# Substitutions in a minibinder against a BAR domain-containing protein

The target is a BAR domain-containing protein from Protostomia.

Target sequence: MDFSVKSFKGLAAEAATVFTRAVQYTEERLGTSDKTELDAHFETLAQRSDRTKYWTERLVGKTEAVLQPNPNVRVEDYLFEKLDKKRDRLNNTELLGQDMIDAGTDFGPGTSYGSALIKVGQAQQKLGQAEREFGRLVHTNFVQPLRRFLDGDMKTILKERRLLENKRLDLDAAKNRLRKAKATDPAAEKDVRSCQSDFDRQAEITRLLLEGISSTHVNHLRCLSDFVEAQMSYYAQCQQYMTDLQKELAKHSEHPPKPLQMIL

Starting binder sequence: GKKEKKMKIMKIAKEIQEESIEEIKKLKSAIREYKLYKAFFGDDDDNEYYKEYYSEDLYEDYKKMLKRYIVLLLYNMALYEKLKNSN

Predicted starting complex, target first:
Amino acid sequence: MDFSVKSFKGLAAEAATVFTRAVQYTEERLGTSDKTELDAHFETLAQRSDRTKYWTERLVGKTEAVLQPNPNVRVEDYLFEKLDKKRDRLNNTELLGQDMIDAGTDFGPGTSYGSALIKVGQAQQKLGQAEREFGRLVHTNFVQPLRRFLDGDMKTILKERRLLENKRLDLDAAKNRLRKAKATDPAAEKDVRSCQSDFDRQAEITRLLLEGISSTHVNHLRCLSDFVEAQMSYYAQCQQYMTDLQKELAKHSEHPPKPLQMIL
Amino acid sequence: GKKEKKMKIMKIAKEIQEESIEEIKKLKSAIREYKLYKAFFGDDDDNEYYKEYYSEDLYEDYKKMLKRYIVLLLYNMALYEKLKNSN
């Protein structure tokens, strides 16, 4: 049985590879080793990938803050989402509406102030419900797709780019070993050819993924349009509720409720 | 001369250390997030929303990258100290 011998050799090979890459990286930074370059088109694609990640992260973060400014509540909502559990909390607008209704009832629904508080409170509940629906739509149709890209395709792109960097370091280390050979060294030449093949293959894989970001931008433009539509719908709904309330309050001013009579 | 070249190497070694620490922080955060996901949604959670975003392949890749940057950090720390203690 040579299980432990094979496992030890595998671990030693991995450690040697990691150490060799660290030395090669450092020597390239010091200017004491040449560095294989990727073409200008690849570098443009890589920069676009970096900018896409940066701005997508910021847009998601700021959108979440717009939907819920309290960071403690955002953390709680995130945990409930991860657990796939429903959230049953009224928002502050709905809570204000409930307090207005309660206050109006307490002062007396037959009083001018009490009656007005009930009507305004009911409108606040409707506004709060519209706000929750707006938040749900933006989360579902904008935040979640952008997060899926960051947590899926972008992580894959970053993994393949890191693998590409490792294969480049291996290639350049192999080139340095060949250059330092004092005589013809067929094993060192074979090593360079093998590392070159691995590097070229990985570069093509990574390039194809980076080119796919164009489709990502098209899809994210669709998500941005959904956000705008959700926001327009929310404002239109709120305007209608406030128009209805204004009409109710105009009736209130022309024909104020009569005071409670003699019983009190 | 030699003193200027030594100081240039020490500066670059320090820059690599700082860059490596930054990457280590990012990778530790990513590894922590994966561990939290696994603890909450482990073996038989049918929440496919989170299964799509967290894979064991990415987790293993993050561990490999963490190892890379730790070794890079340690090598450049040793290089810096060697030059600091030399004339």

All structures and binding effects here are model predictions, and experiments might show something different.

## Step 1: Leu72 to Phe

Replacing Leu72 with Phe in the binder's third helix is predicted to diminish binding greatly, so the starting design remains the reference, the best design so far. Leucine rests against target Ala22 and Tyr25, whereas the variant cannot be placed reliably on the target. A rigid ring may fit this spot less well than leucine's smaller, branched chain.

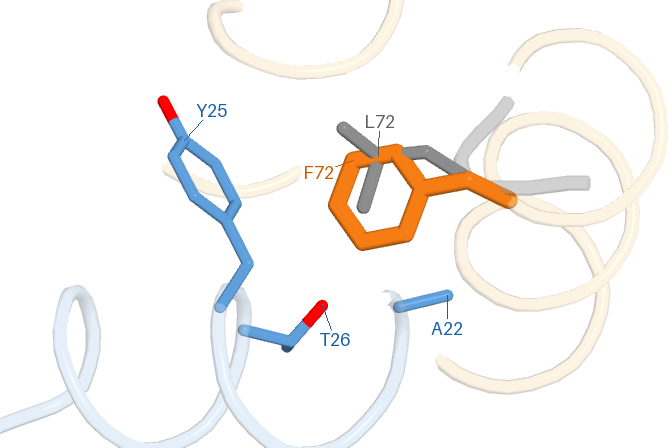
Leu72 (gray) to Phe (orange) is overlaid on the reference pose beside target Ala22, Tyr25 and Thr26 (blue). Here and below, any dashes link polar atoms that lie close in one sampled model; the discussion ignores those that don't recur across predictions.

## Step 2: Asp61 to Leu

Changing Asp61 to Leu, also in helix 3, scores far below the reference and is dropped. Aspartate lies against target Lys159 and forms a salt bridge with target Arg162. Leucine cannot pair with either positive charge, which may be why no dependable complex emerges.

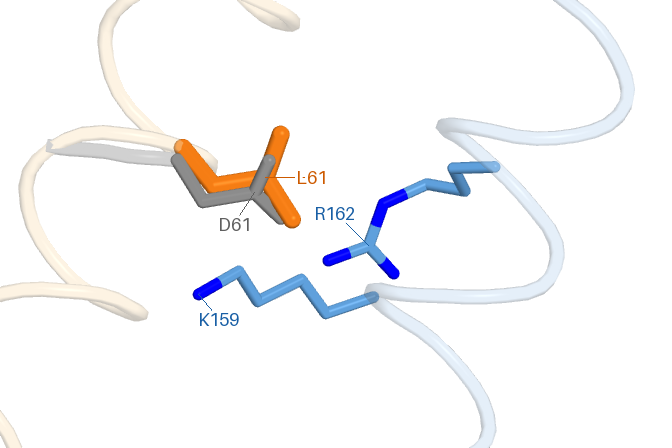
Asp61 to Leu is superimposed on the reference pose near target Lys159 and Arg162.

## Step 3: Asn47 to Thr

The loop substitution Asn47 to Thr scores about level with the reference, so asparagine stays. Its hydrogen bond to the backbone of target Lys82 gives way to a glancing contact in the variant, suggesting that this bond contributes little.

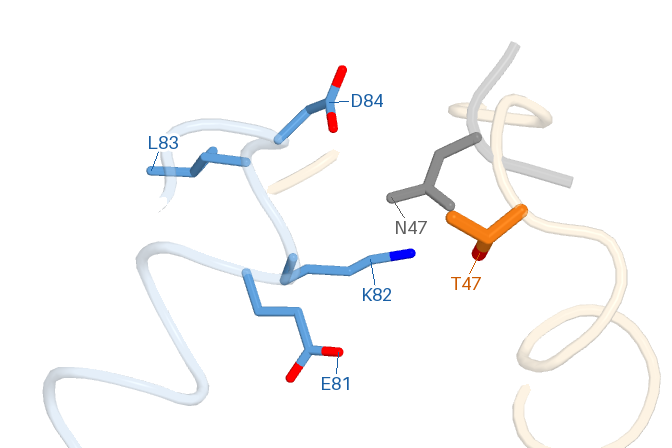
Asn47 to Thr is shown with target Glu81, Lys82, Leu83 and Asp84.

## Step 4: Ile16 to Asp

In helix 1, Ile16 to Asp is strongly disfavored by the calculation and is discarded. Isoleucine nestles against target Tyr25, Thr26 and Arg29, but the variant has no convincing binding mode. Despite the nearby arginine, aspartate probably loses too much nonpolar contact and is costly to shield from water.

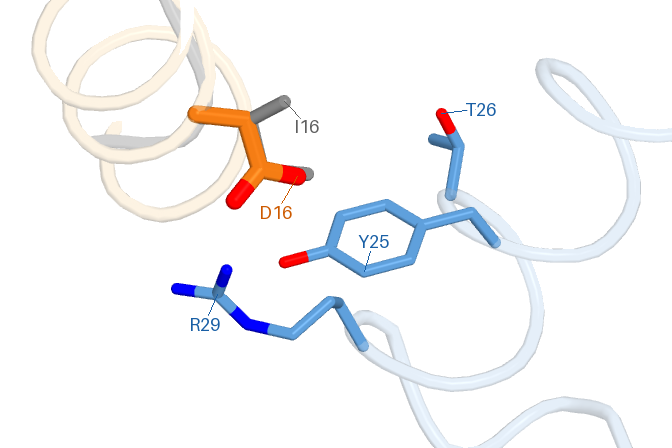
Ile16 to Asp is laid onto the reference pose beside target Tyr25, Thr26 and Arg29.

## Step 5: Leu72 to Glu

Leu72 to Glu in helix 3 underperforms in silico by a wide margin, and the reference holds. With leucine gone from target Ala22 and Tyr25, the binder's placement becomes uncertain. A carboxylate is likely a poor partner for a methyl group and an aromatic ring.

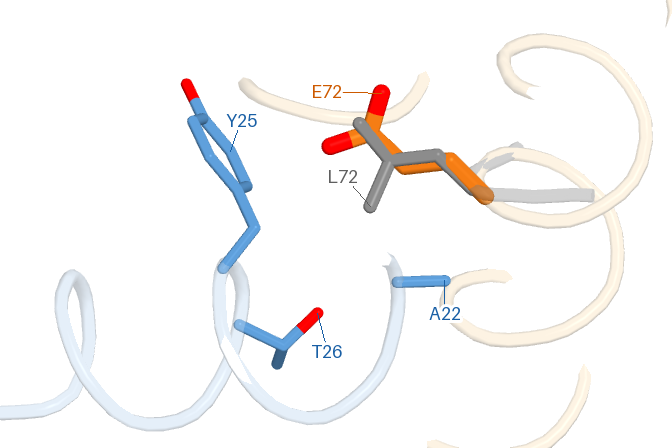
Leu72 to Glu is overlaid on the reference pose with target Ala22, Tyr25 and Thr26.

## Step 6: Tyr62 to Gln

Substituting Gln for Tyr62 in helix 3 leaves predicted binding essentially unchanged and is not adopted. Tyrosine only grazes target Lys155 and Arg162, and glutamine makes no lasting contact. In this reference, there seems to be little interaction to lose.

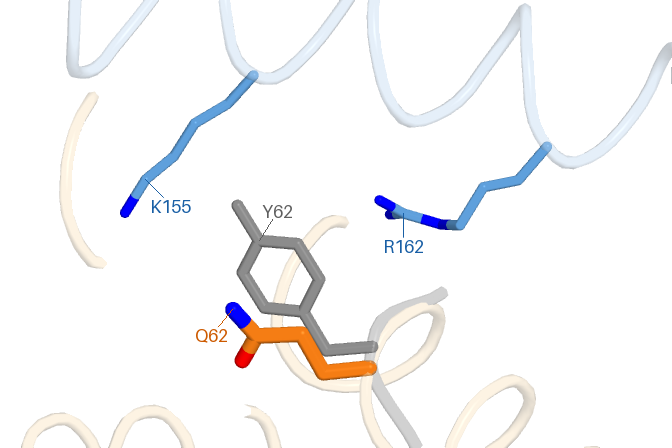
Tyr62 to Gln appears near target Lys155 and Arg162.

## Step 7: Tyr53 to Lys

Tyr53 to Lys in helix 2 is predicted to boost binding, and this variant becomes the reference. Tyrosine leans on target Arg148 and Asp151. Lysine keeps the Asp151 contact and adds a salt bridge to it, while binder Tyr49 gains a hydrogen bond to the same aspartate. Fuller engagement of this acidic residue plausibly explains the gain.

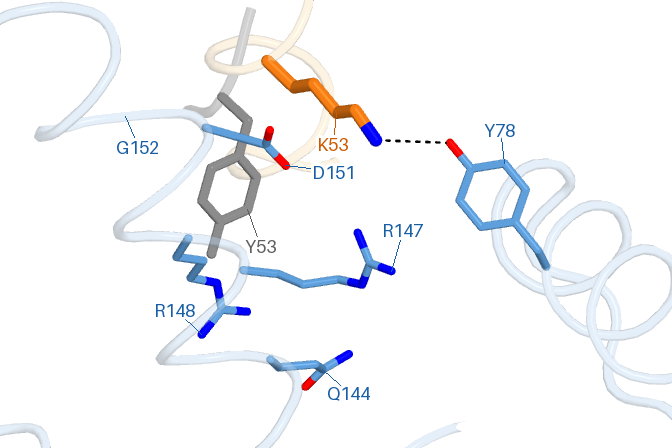
Tyr53 to Lys is shown among target residues including Arg147, Arg148 and Asp151.

## Step 8: Glu15 to Ile

With Glu15 changed to Ile in helix 1, the design scores below the reference and is set aside. Glutamate forms a salt bridge with target Arg29, which isoleucine merely brushes. A new bridge between binder Asp45 and target Lys82 apparently does not make up the loss.

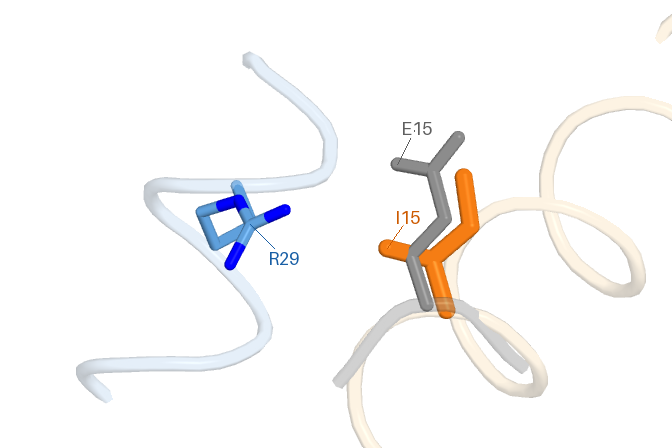
Glu15 to Ile is shown beside target Arg29.

## Step 9: Leu72 to Tyr

The calculation disfavors Leu72 to Tyr in helix 3, so leucine is retained. Tyrosine still meets target Ala22 and Tyr25, and binder Phe40 gains contact with target Leu83, so the contacts alone do not explain the decline. Together with the Phe and Glu variants, it suggests a preference for a moderately sized aliphatic side chain.

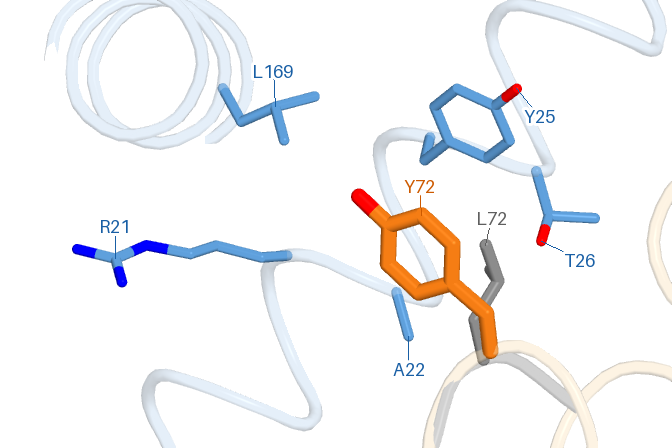
Leu72 to Tyr appears with target residues including Arg21, Ala22 and Tyr25.

## Step 10: Lys67 to Glu

Lys67 to Glu, a charge reversal in helix 3, is predicted to diminish binding sharply and is rejected. Lysine pairs with target Glu14 and lies against target Val18, while the variant finds no reliable docking position. Repulsion between the new glutamate and Glu14 is a likely cause.

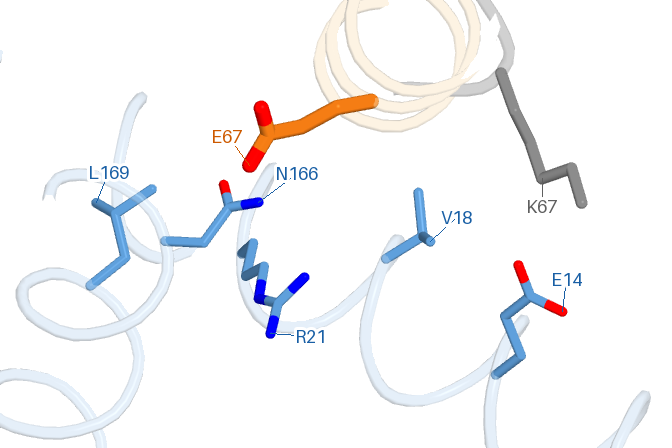
Lys67 to Glu is superimposed on the reference pose near target residues including Glu14, Val18 and Arg21.

## Step 11: Asn76 to Gln

Changing Asn76 to Gln in helix 3 scores far below the reference and is not kept. Asparagine hydrogen bonds to target Thr26, but with glutamine the modelled complex is uncertain. Both carry an amide, so the extra methylene may push that group out of position or crowd the interface.

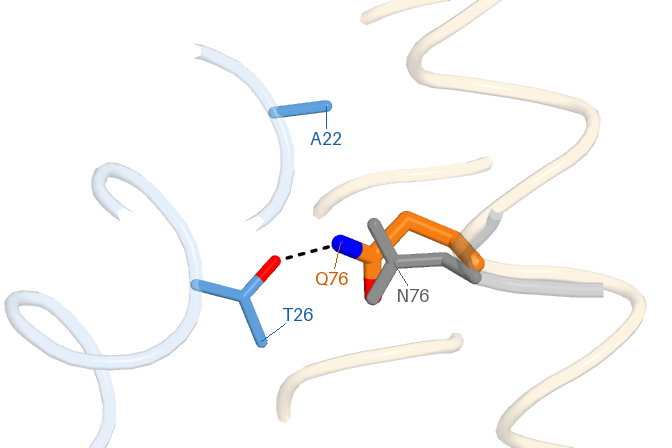
Asn76 to Gln is shown with target Ala22 and Thr26.

## Step 12: Ile9 to Lys

Ile9 to Lys in helix 1 outperforms the reference in silico and is carried forward with Lys53. Both side chains touch target Leu30, and lysine's hydrocarbon stem can provide such packing while its charged tip stays in water. Elsewhere, binder Asp45 gains a salt bridge with target Lys82. That bridge also appears in the disfavored Ile15 variant, so the contacts do not clearly account for the improvement.

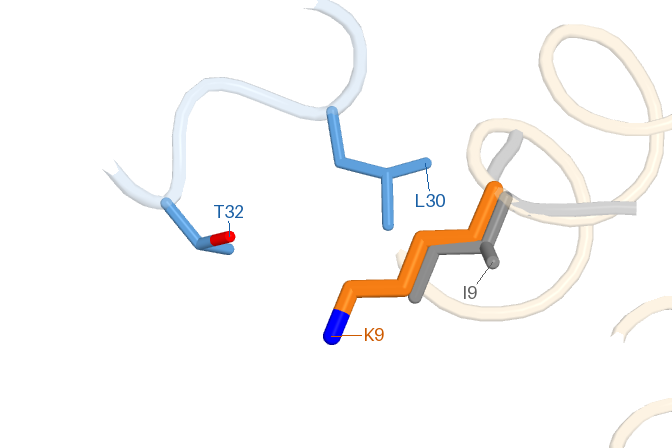
Ile9 to Lys appears beside target Leu30 and Thr32.

## Step 13: Tyr62 to Phe

Tyr62 to Phe in helix 3 is heavily disfavored by the calculation, and tyrosine stays. In the current reference it hydrogen bonds to target Lys155. Phenylalanine lacks the necessary hydroxyl, and the variant has no trustworthy placement. Yet glutamine is tolerated in an earlier reference without steady contact, so polarity here may matter more than that particular bond.

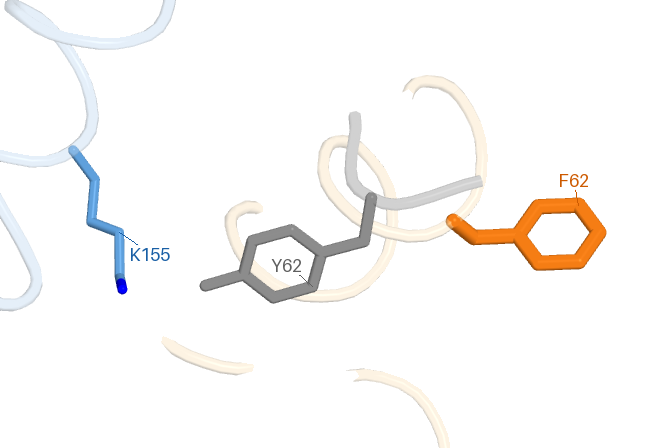
Tyr62 to Phe is laid onto the reference pose next to target Lys155.

## Step 14: Arg68 to Tyr

Arg68 to Tyr in helix 3 is favored by the calculation and joins Lys9 and Lys53 in the reference. Arginine hydrogen bonds to target Asn166, whereas tyrosine settles against target Val18, Arg21 and Ala22. The ring probably helps by extending the packed surface formed by binder Val71 and Leu72.

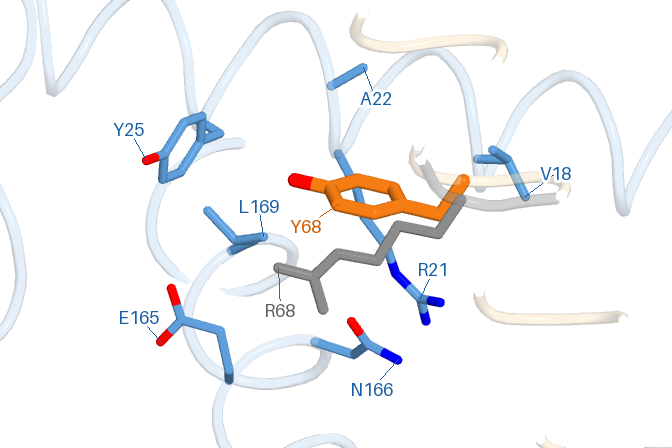
Arg68 to Tyr is shown with target residues including Val18, Arg21, Ala22 and Asn166.

## Step 15: Phe41 to Gln

Phe41 to Gln in helix 1 performs on a par with the reference in silico and is not taken up. Phenylalanine rests on target Lys82, while glutamine has no persistent target partner, so this contact appears dispensable.

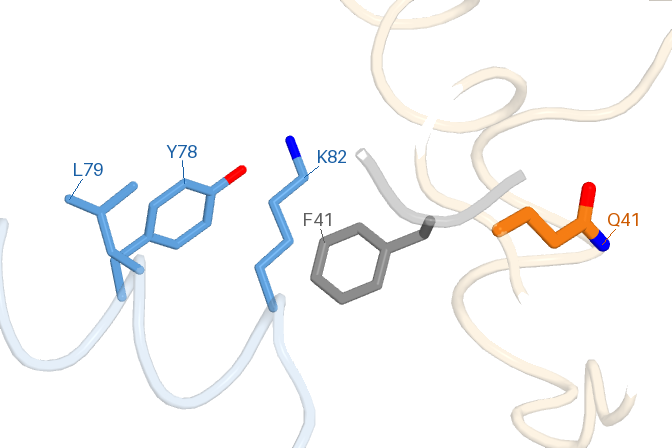
Phe41 to Gln appears near target Tyr78, Leu79 and Lys82.

## The final design

The best design combines Ile9 to Lys, Tyr53 to Lys and Arg68 to Tyr. It scores far above the starting design, and its interface is modelled with confidence.

Final binder sequence: GKKEKKMKKMKIAKEIQEESIEEIKKLKSAIREYKLYKAFFGDDDDNEYYKEKYSEDLYEDYKKMLKYYIVLLLYNMALYEKLKNSN

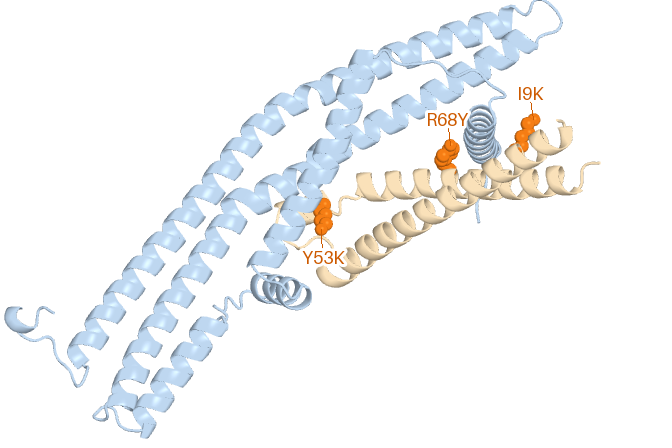
The final complex shows the target in pale blue and the binder in pale orange, with substituted side chains as orange spheres.

## What the target wants from a binder

The predictions favor hydrophobic packing along the target helix from Val18 to Leu30. Binder Ile16 and Leu72 are best left aliphatic, and tyrosine is preferred to arginine at position 68. Binder Ile12, Val71 and Tyr75 also line this surface, though they are untested. At its edge, lysine is favored over isoleucine at position 9.

Around this core, the calculations favor complementary charges: binder Lys67 with target Glu14, binder Glu15 with target Arg29, binder Lys53 with target Asp151, and binder Asp61 with target Arg162. They also prefer the short amide of binder Asn76 opposite target Thr26, and apparently a polar group at binder position 62. Binder positions 41 and 47 tolerate the substitutions tried.

The changes to avoid, according to the predictions, are acidic residues at binder positions 16 and 72, aromatic rings at 72, a longer amide at 76, phenylalanine at 62, and removal or reversal of the charges at 15, 61 and 67.